# Fitting a minibinder to a DUF6950 family protein

How does a small protein grip a surface where oily side chains, charged groups and the hydrogen-bonding edge of a strand lie side by side? Every polar group that gives up its water needs a new partner, and every nonpolar patch needs a matching shape. That was the problem posed by this site on a DUF6950 family protein from Sedimenticola selenatireducens.

The target: MMRLDGWEKRLMELLQAAHDRPFEWGNHDCALFAAAGVLAITGNDVAADVRGHYSSAKGALKVLKTLGMADLESATTHLLGNPVDTRLAGRGDVVLVETANGPTLAICAGIYAFAPGEKGSIAMARHAWRNAWKVG

The starting minibinder, 85 residues long: MKYELEEIKEVSEEIKLIAKLLAKAAKRGNLIPDSEDEEIEEVIEEVFPADDVELAIPFEYNDELYAFVFTKEGIRRYLVKRKKQ

In silico complex, binder last:
């Protein structure tokens, strides 16, 4: 998977467009947002087969099970390759963040990564990241 | 202090956007800060009078560490440099 020319602008446009969107299972959740980042940067829509096919946390888990994946880390590794040290994550890469509500995927934008939250995007600093995947 | 501030007049539109997004997240209670932010906040407190700062957002972009300081009179923008030796 290779990054497209102009990926920097597309990433910024995605982050801005998503900032006020509330979290919504199956349409704007942490996995679909990370996939939107991959799409903006590389042109590959890794979530094409699952977007709109679930509407709850239980539905999301059922989709993962149907795909043979144990968790978000396994699914992300399958799609993006082996994780790297979080200090190697740069703009547009995907990170996994440990939160009080469990693991959350996020898009790296420097030392902060963004993910959907109930009332808009959540920003999480690098020290909270557990895993990172290079995109492109 | 480990850090010093260098005020800057112009930054890219990308950097302005990131700072705006972080400030919005912070106002919503949706920002989980870095452990080093406390030291940068201490430097800001030495530069600004008490109660002038509404919000201070340190962040890194393109390997540069920035601090945007939001005051009632406007936004002050700084490059954050580590003091060495």

All structures and binding effects here were computed, and only experiments could confirm them.

The binder's first helix lay against target M12, H19 and F114, while the following loop paired with the backbone of target A123 and A125. Each step mutated the template, meaning the best design so far.

## Step 1: R28->K + E60->S

Binder R28 formed a salt bridge with target D20 and hydrogen-bonded to H19's backbone. Binder E60 touched target I111 and paired with R126. The model suggested that these mutations left affinity lower, so the template stayed. K28 kept its bridge but switched its hydrogen bond to target K119, while S60 lost the R126 pairing. Either change could have been responsible.

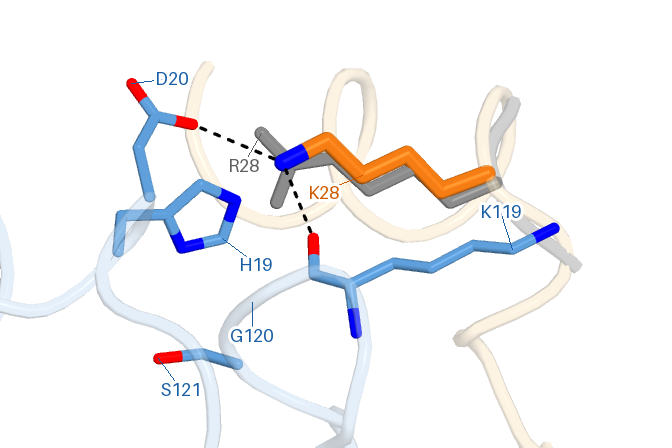
R28->K, with the old side chain gray, the new one orange, and target residues including H19, D20 and K119 blue. In every panel, a dashed line is a polar contact in that particular model; the text goes by what most predictions agree on, which may be fewer bonds.

## Step 2: L17->M + I18->K + P33->T + E60->D

Binder L17 rested on target M12 and Q16, and I18 on M12. P33's backbone bonded to target H127, and E60 paired with target R126. The predicted verdict was a large regression from the template. No reliable pose emerged, though burying lysine's charge beside target M12 was one plausible cost.

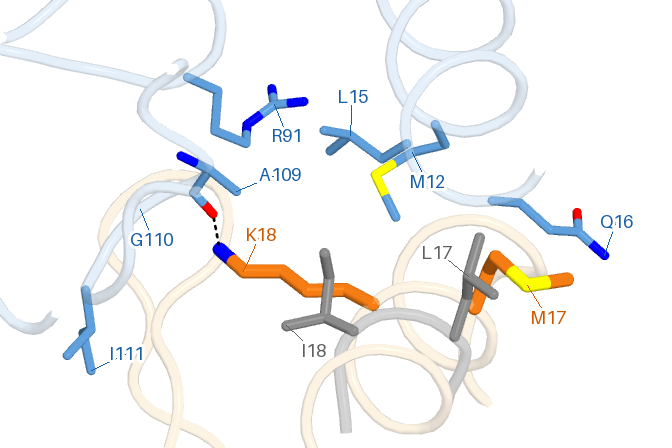
I18->K + L17->M near target M12, L15 and Q16.

## Step 3: I18->F + N62->Q

Binder I18 contacted target M12, while N62 only grazed target R91. With both mutated, computed binding came out weaker than the template's. The binder's placement was uncertain, so crowding by the rigid phenyl ring remained a guess.

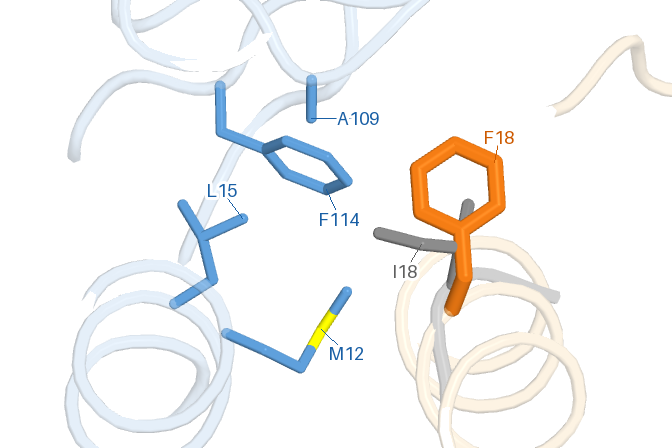
I18->F among target M12, L15, A109 and F114.

## Step 4: E14->L + L31->E + I32->L + E60->K

Binder E14 and E60 paired with target R91 and R126, respectively. L31 leaned on target Y112, and I32 ran along target A123 to A125. After these mutations, the binder showed a large predicted loss in affinity. It had no dependable pose. Removing acids that faced arginines, or charging a nonpolar contact, could each have hurt.

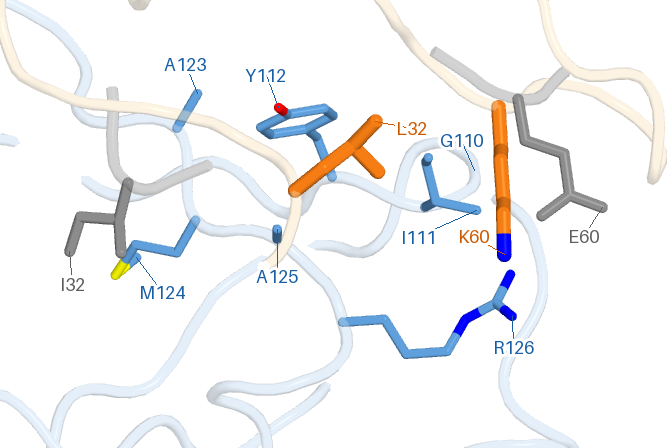
I32->L + E60->K, laid onto the earlier design's pose, near target I111, M124 and R126.

## Step 5: S12->P + D37->M + I44->L + F59->L

Binder D37 hydrogen-bonded to target Y112 and F59 lay against it, while S12 and I44 had no lasting target contact. The model suggested that this set left affinity higher, and all four mutations entered the template.

M37 now rested on target I111, which L59 merely brushed. Replacing an acid, costly to strip of water, with a nonpolar contact may have helped, although no mutation was tested alone.

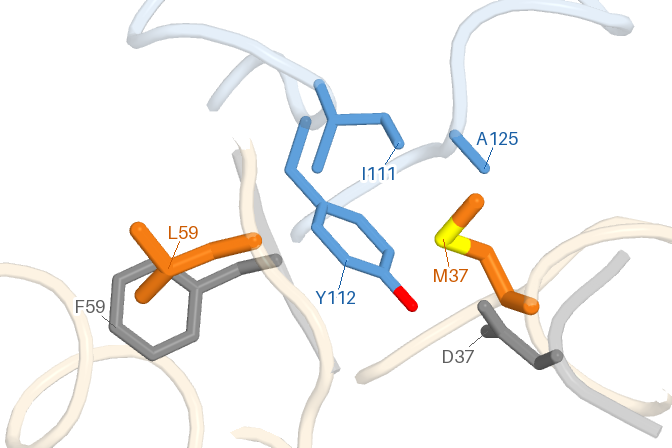
D37->M + F59->L near target I111, Y112 and A125.

## Step 6: K24->R + L31->E

Binder K24 lay on target H19 and paired with D20, while L31 covered target Y112. The computed result was a steep regression from the new template, with no trustworthy pose. Since arginine preserved the positive charge, suspicion fell on L31->E, which step 4 had also included.

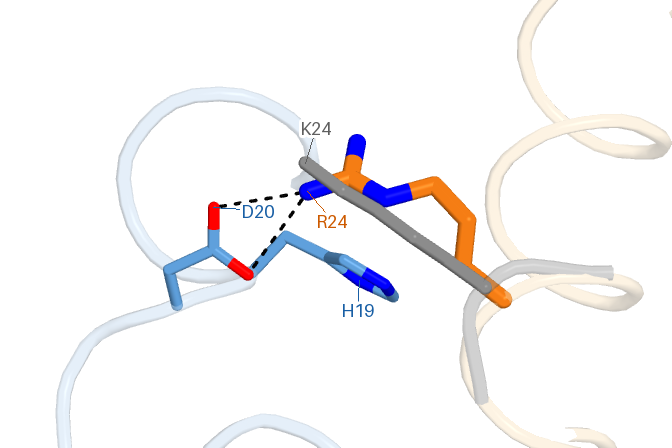
K24->R beside target H19 and D20.

## Step 7: L21->Q + P33->Y + P58->Y + E60->Y

Binder L21 nestled among target L15, Q16, H19 and F114. Both prolines skimmed target Y112, and E60 met target I111 and R126. With these mutations, modelled binding came out far weaker than the template's. The pose was unresolved. A polar amide in leucine's largely oily seat was a likely liability, but so were three bulky tyrosines.

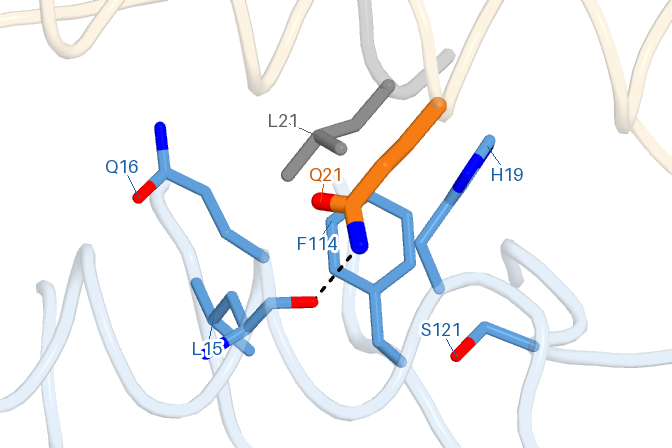
L21->Q among target L15, Q16, H19 and F114.

## Step 8: I18->M + L22->G

Binder I18 touched target M12, and L22 sat against target Y112 and F114. After this pair, predicted affinity fell far below the template's, and the binder could not be placed reliably. Glycine probably removed packing against both rings and loosened the helix, though methionine's share was unknown.

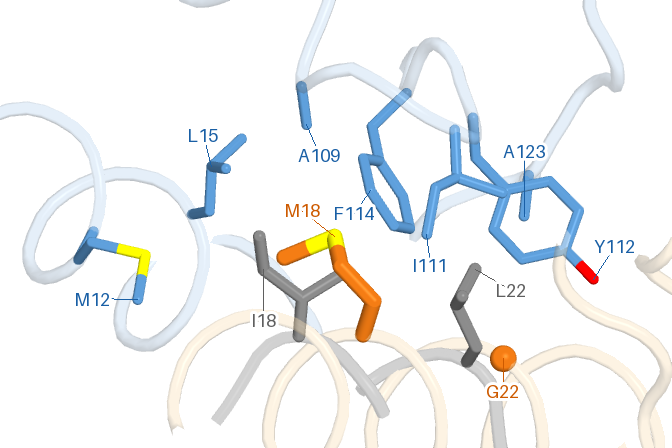
I18->M + L22->G near target M12, Y112 and F114.

## Step 9: L17->I + P58->A

In the template, binder L17 only grazed target M12 and Q16, and P58 skimmed target I111 and Y112. The model suggested that these mutations left affinity much higher, and both were carried forward.

I17 settled against target M12 and Q16. A58 stayed marginal, but binder L31 gained contact with target A123, and binder D34 made a backbone hydrogen bond to target Y112. Better helix packing, a strand relieved of proline, or both could explain the gain.

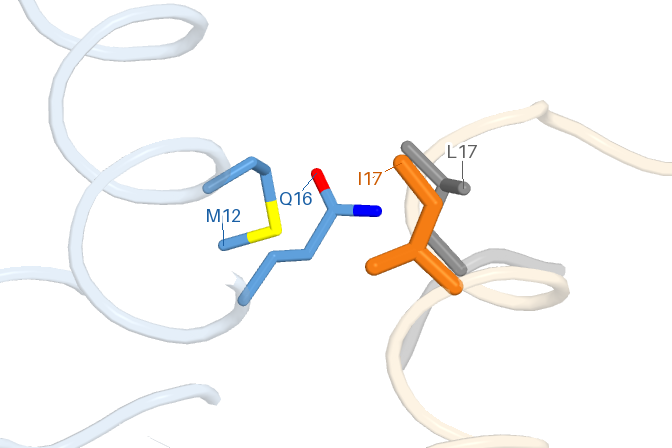
L17->I beside target M12 and Q16.

## Step 10: K24->N + N30->F + L31->I + Y61->F

Binder K24 paired with target D20, and N30 hydrogen-bonded to the backbone of target S121 and A123. L31 touched target Y112 and A123, and Y61 brushed target R91. The prediction was a regression from the template.

F30 reached target K119 and F61 met target R91, but the S121 bond and both salt bridges to D20, including binder R28's, disappeared. The added packing apparently did not repay those losses.

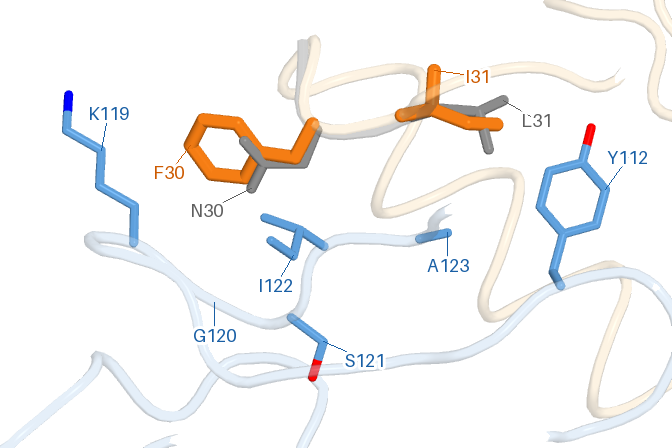
N30->F + L31->I near target Y112, K119, S121 and A123.

## Step 11: A19->G + S35->E

Neither binder A19 nor S35 consistently touched the target. With both mutated, predicted binding came out weaker than the template's. Binder D34 traded its bond to target Y112 for contacts with A125 and H127. The effect was presumably indirect, perhaps through glycine destabilizing the first helix.

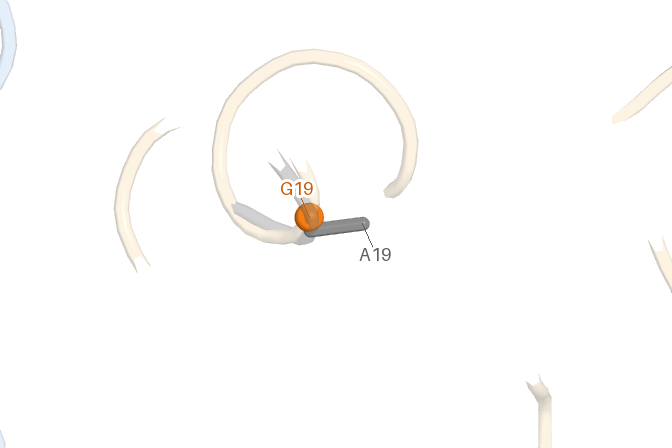
A19->G, with no target residue close enough to be drawn.

## Step 12: K24->Q + A25->Y

Binder K24 met target H19 and D20, while little A25 just reached target H19, S121 and A123. After these mutations, the binder showed a large computed loss relative to the template.

Q24 hydrogen-bonded to target H19, and Y25 pressed against target H19, F114, S121 and A123. Yet binder L21 and N30 each lost a hydrogen bond, suggesting that tyrosine wedged its neighbors away.

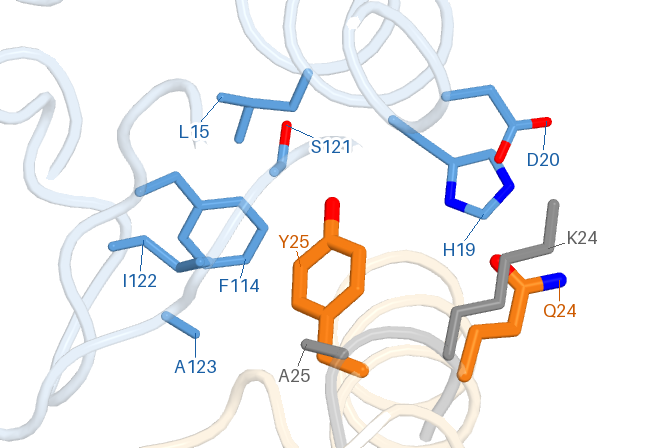
A25->Y + K24->Q near target H19, D20, F114 and S121.

## Step 13: E14->M + I18->N + K24->R + E60->R

Binder E14 and K24 paired with target R91 and D20, while I18 and E60 touched target M12 and I111, respectively. The model suggested that this set left affinity far below the template's. Without a credible pose, the missing acid at 14 and the polar residue at 18 were only suspects.

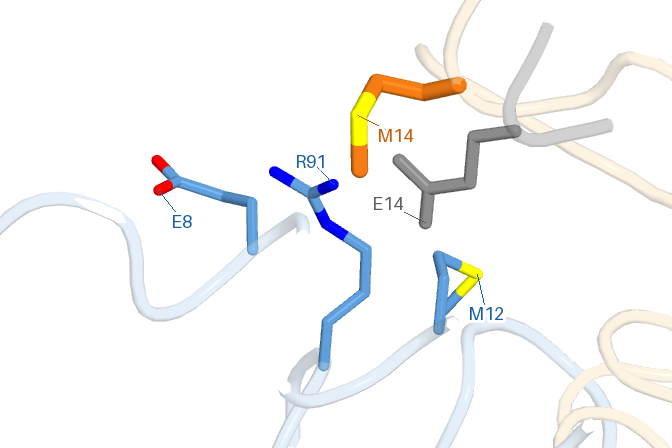
E14->M, laid onto the earlier design's pose, near target E8, M12 and R91.

## Step 14: I18->L + K24->L

Binder I18 touched target M12, and K24 met target H19 and D20. The predicted verdict was essentially no change, so the template stayed. L18 added contact with target F114, while L24 kept H19 but lost the salt bridge. Either that bridge mattered little or the changes cancelled.

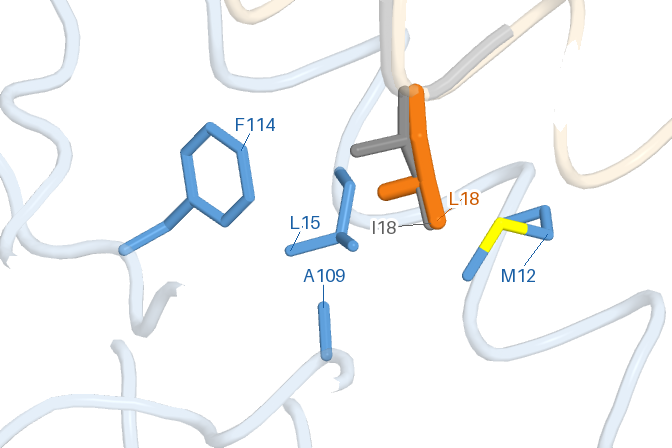
I18->L among target M12, L15, A109 and F114.

## Step 15: L21->F + R28->E

Binder L21 sat among target L15, Q16, H19 and F114, while R28 held target D20 and H19's backbone. With these mutations, computed binding came out weaker than the template's. F21 kept its neighbors but lost a backbone hydrogen bond to H19, and E28 lost both of arginine's interactions. Repulsion from target D20 plausibly contributed.

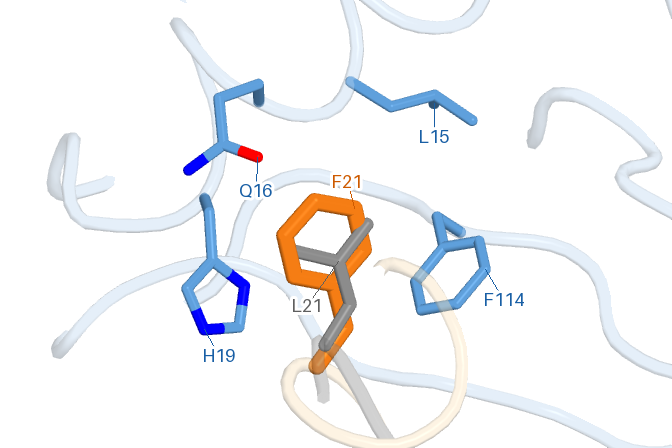
L21->F among target L15, Q16, H19 and F114.

## Step 16: I18->L + Y61->L

Binder I18 rested on target M12, and Y61 scarcely reached target R91. After this pair, predicted affinity was about level with the template, which was retained. L18 again reached target F114, and L61 lay against R91. The extra contacts brought no evident benefit.

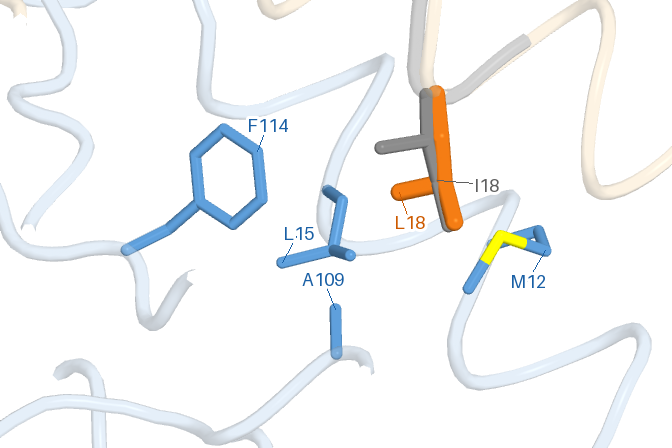
I18->L near target M12 and F114.

## Step 17: K24->E + V47->E + L55->V + R77->L

Of these binder residues, only K24 steadily engaged the target, at H19 and D20. The model suggested that affinity stayed about where it was, and the mutations were not kept. E24 still touched H19 without bridging to D20. That even a charge reversal was tolerated implied the bridge was dispensable.

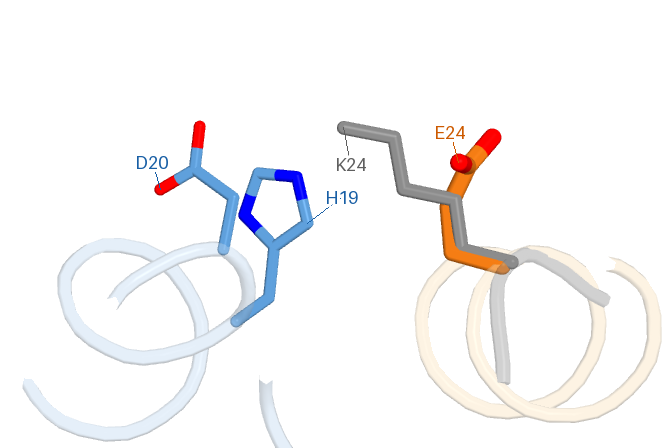
K24->E beside target H19 and D20.

## What this target wanted

The best design came from step 9 and was predicted to bind far better than the start, with a confidently modelled interface. It carried S12->P + L17->I + D37->M + I44->L + P58->A + F59->L.

Its sequence: MKYELEEIKEVPEEIKIIAKLLAKAAKRGNLIPDSEMEEIEEVLEEVFPADDVELAIALEYNDELYAFVFTKEGIRRYLVKRKKQ

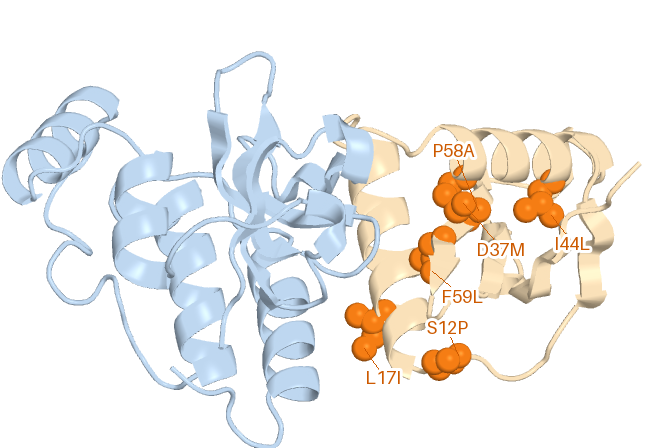
The final complex, with the target pale blue, the binder pale orange, and side chains that differ from the start as orange spheres.

The predictions favored an aliphatic face on the binder's helix, with isoleucine at 17, isoleucine or leucine at 18, and leucines at 21 and 22, covering target M12, L15, Y112 and F114. Binder E14 and R28 flanked it with charges complementary to target R91 and D20, whereas position 24 was permissive. Binder N30 and I32 paired with the target's strand, while nonpolar L31 and M37 covered target Y112 and I111.

The predictions disfavored designs with polar or charged residues at binder positions 18, 21 or 31, glycine in the first helix, a bulky ring at 25, or an acid at 28. Because mutations always came in groups, each of these preferences remained an inference.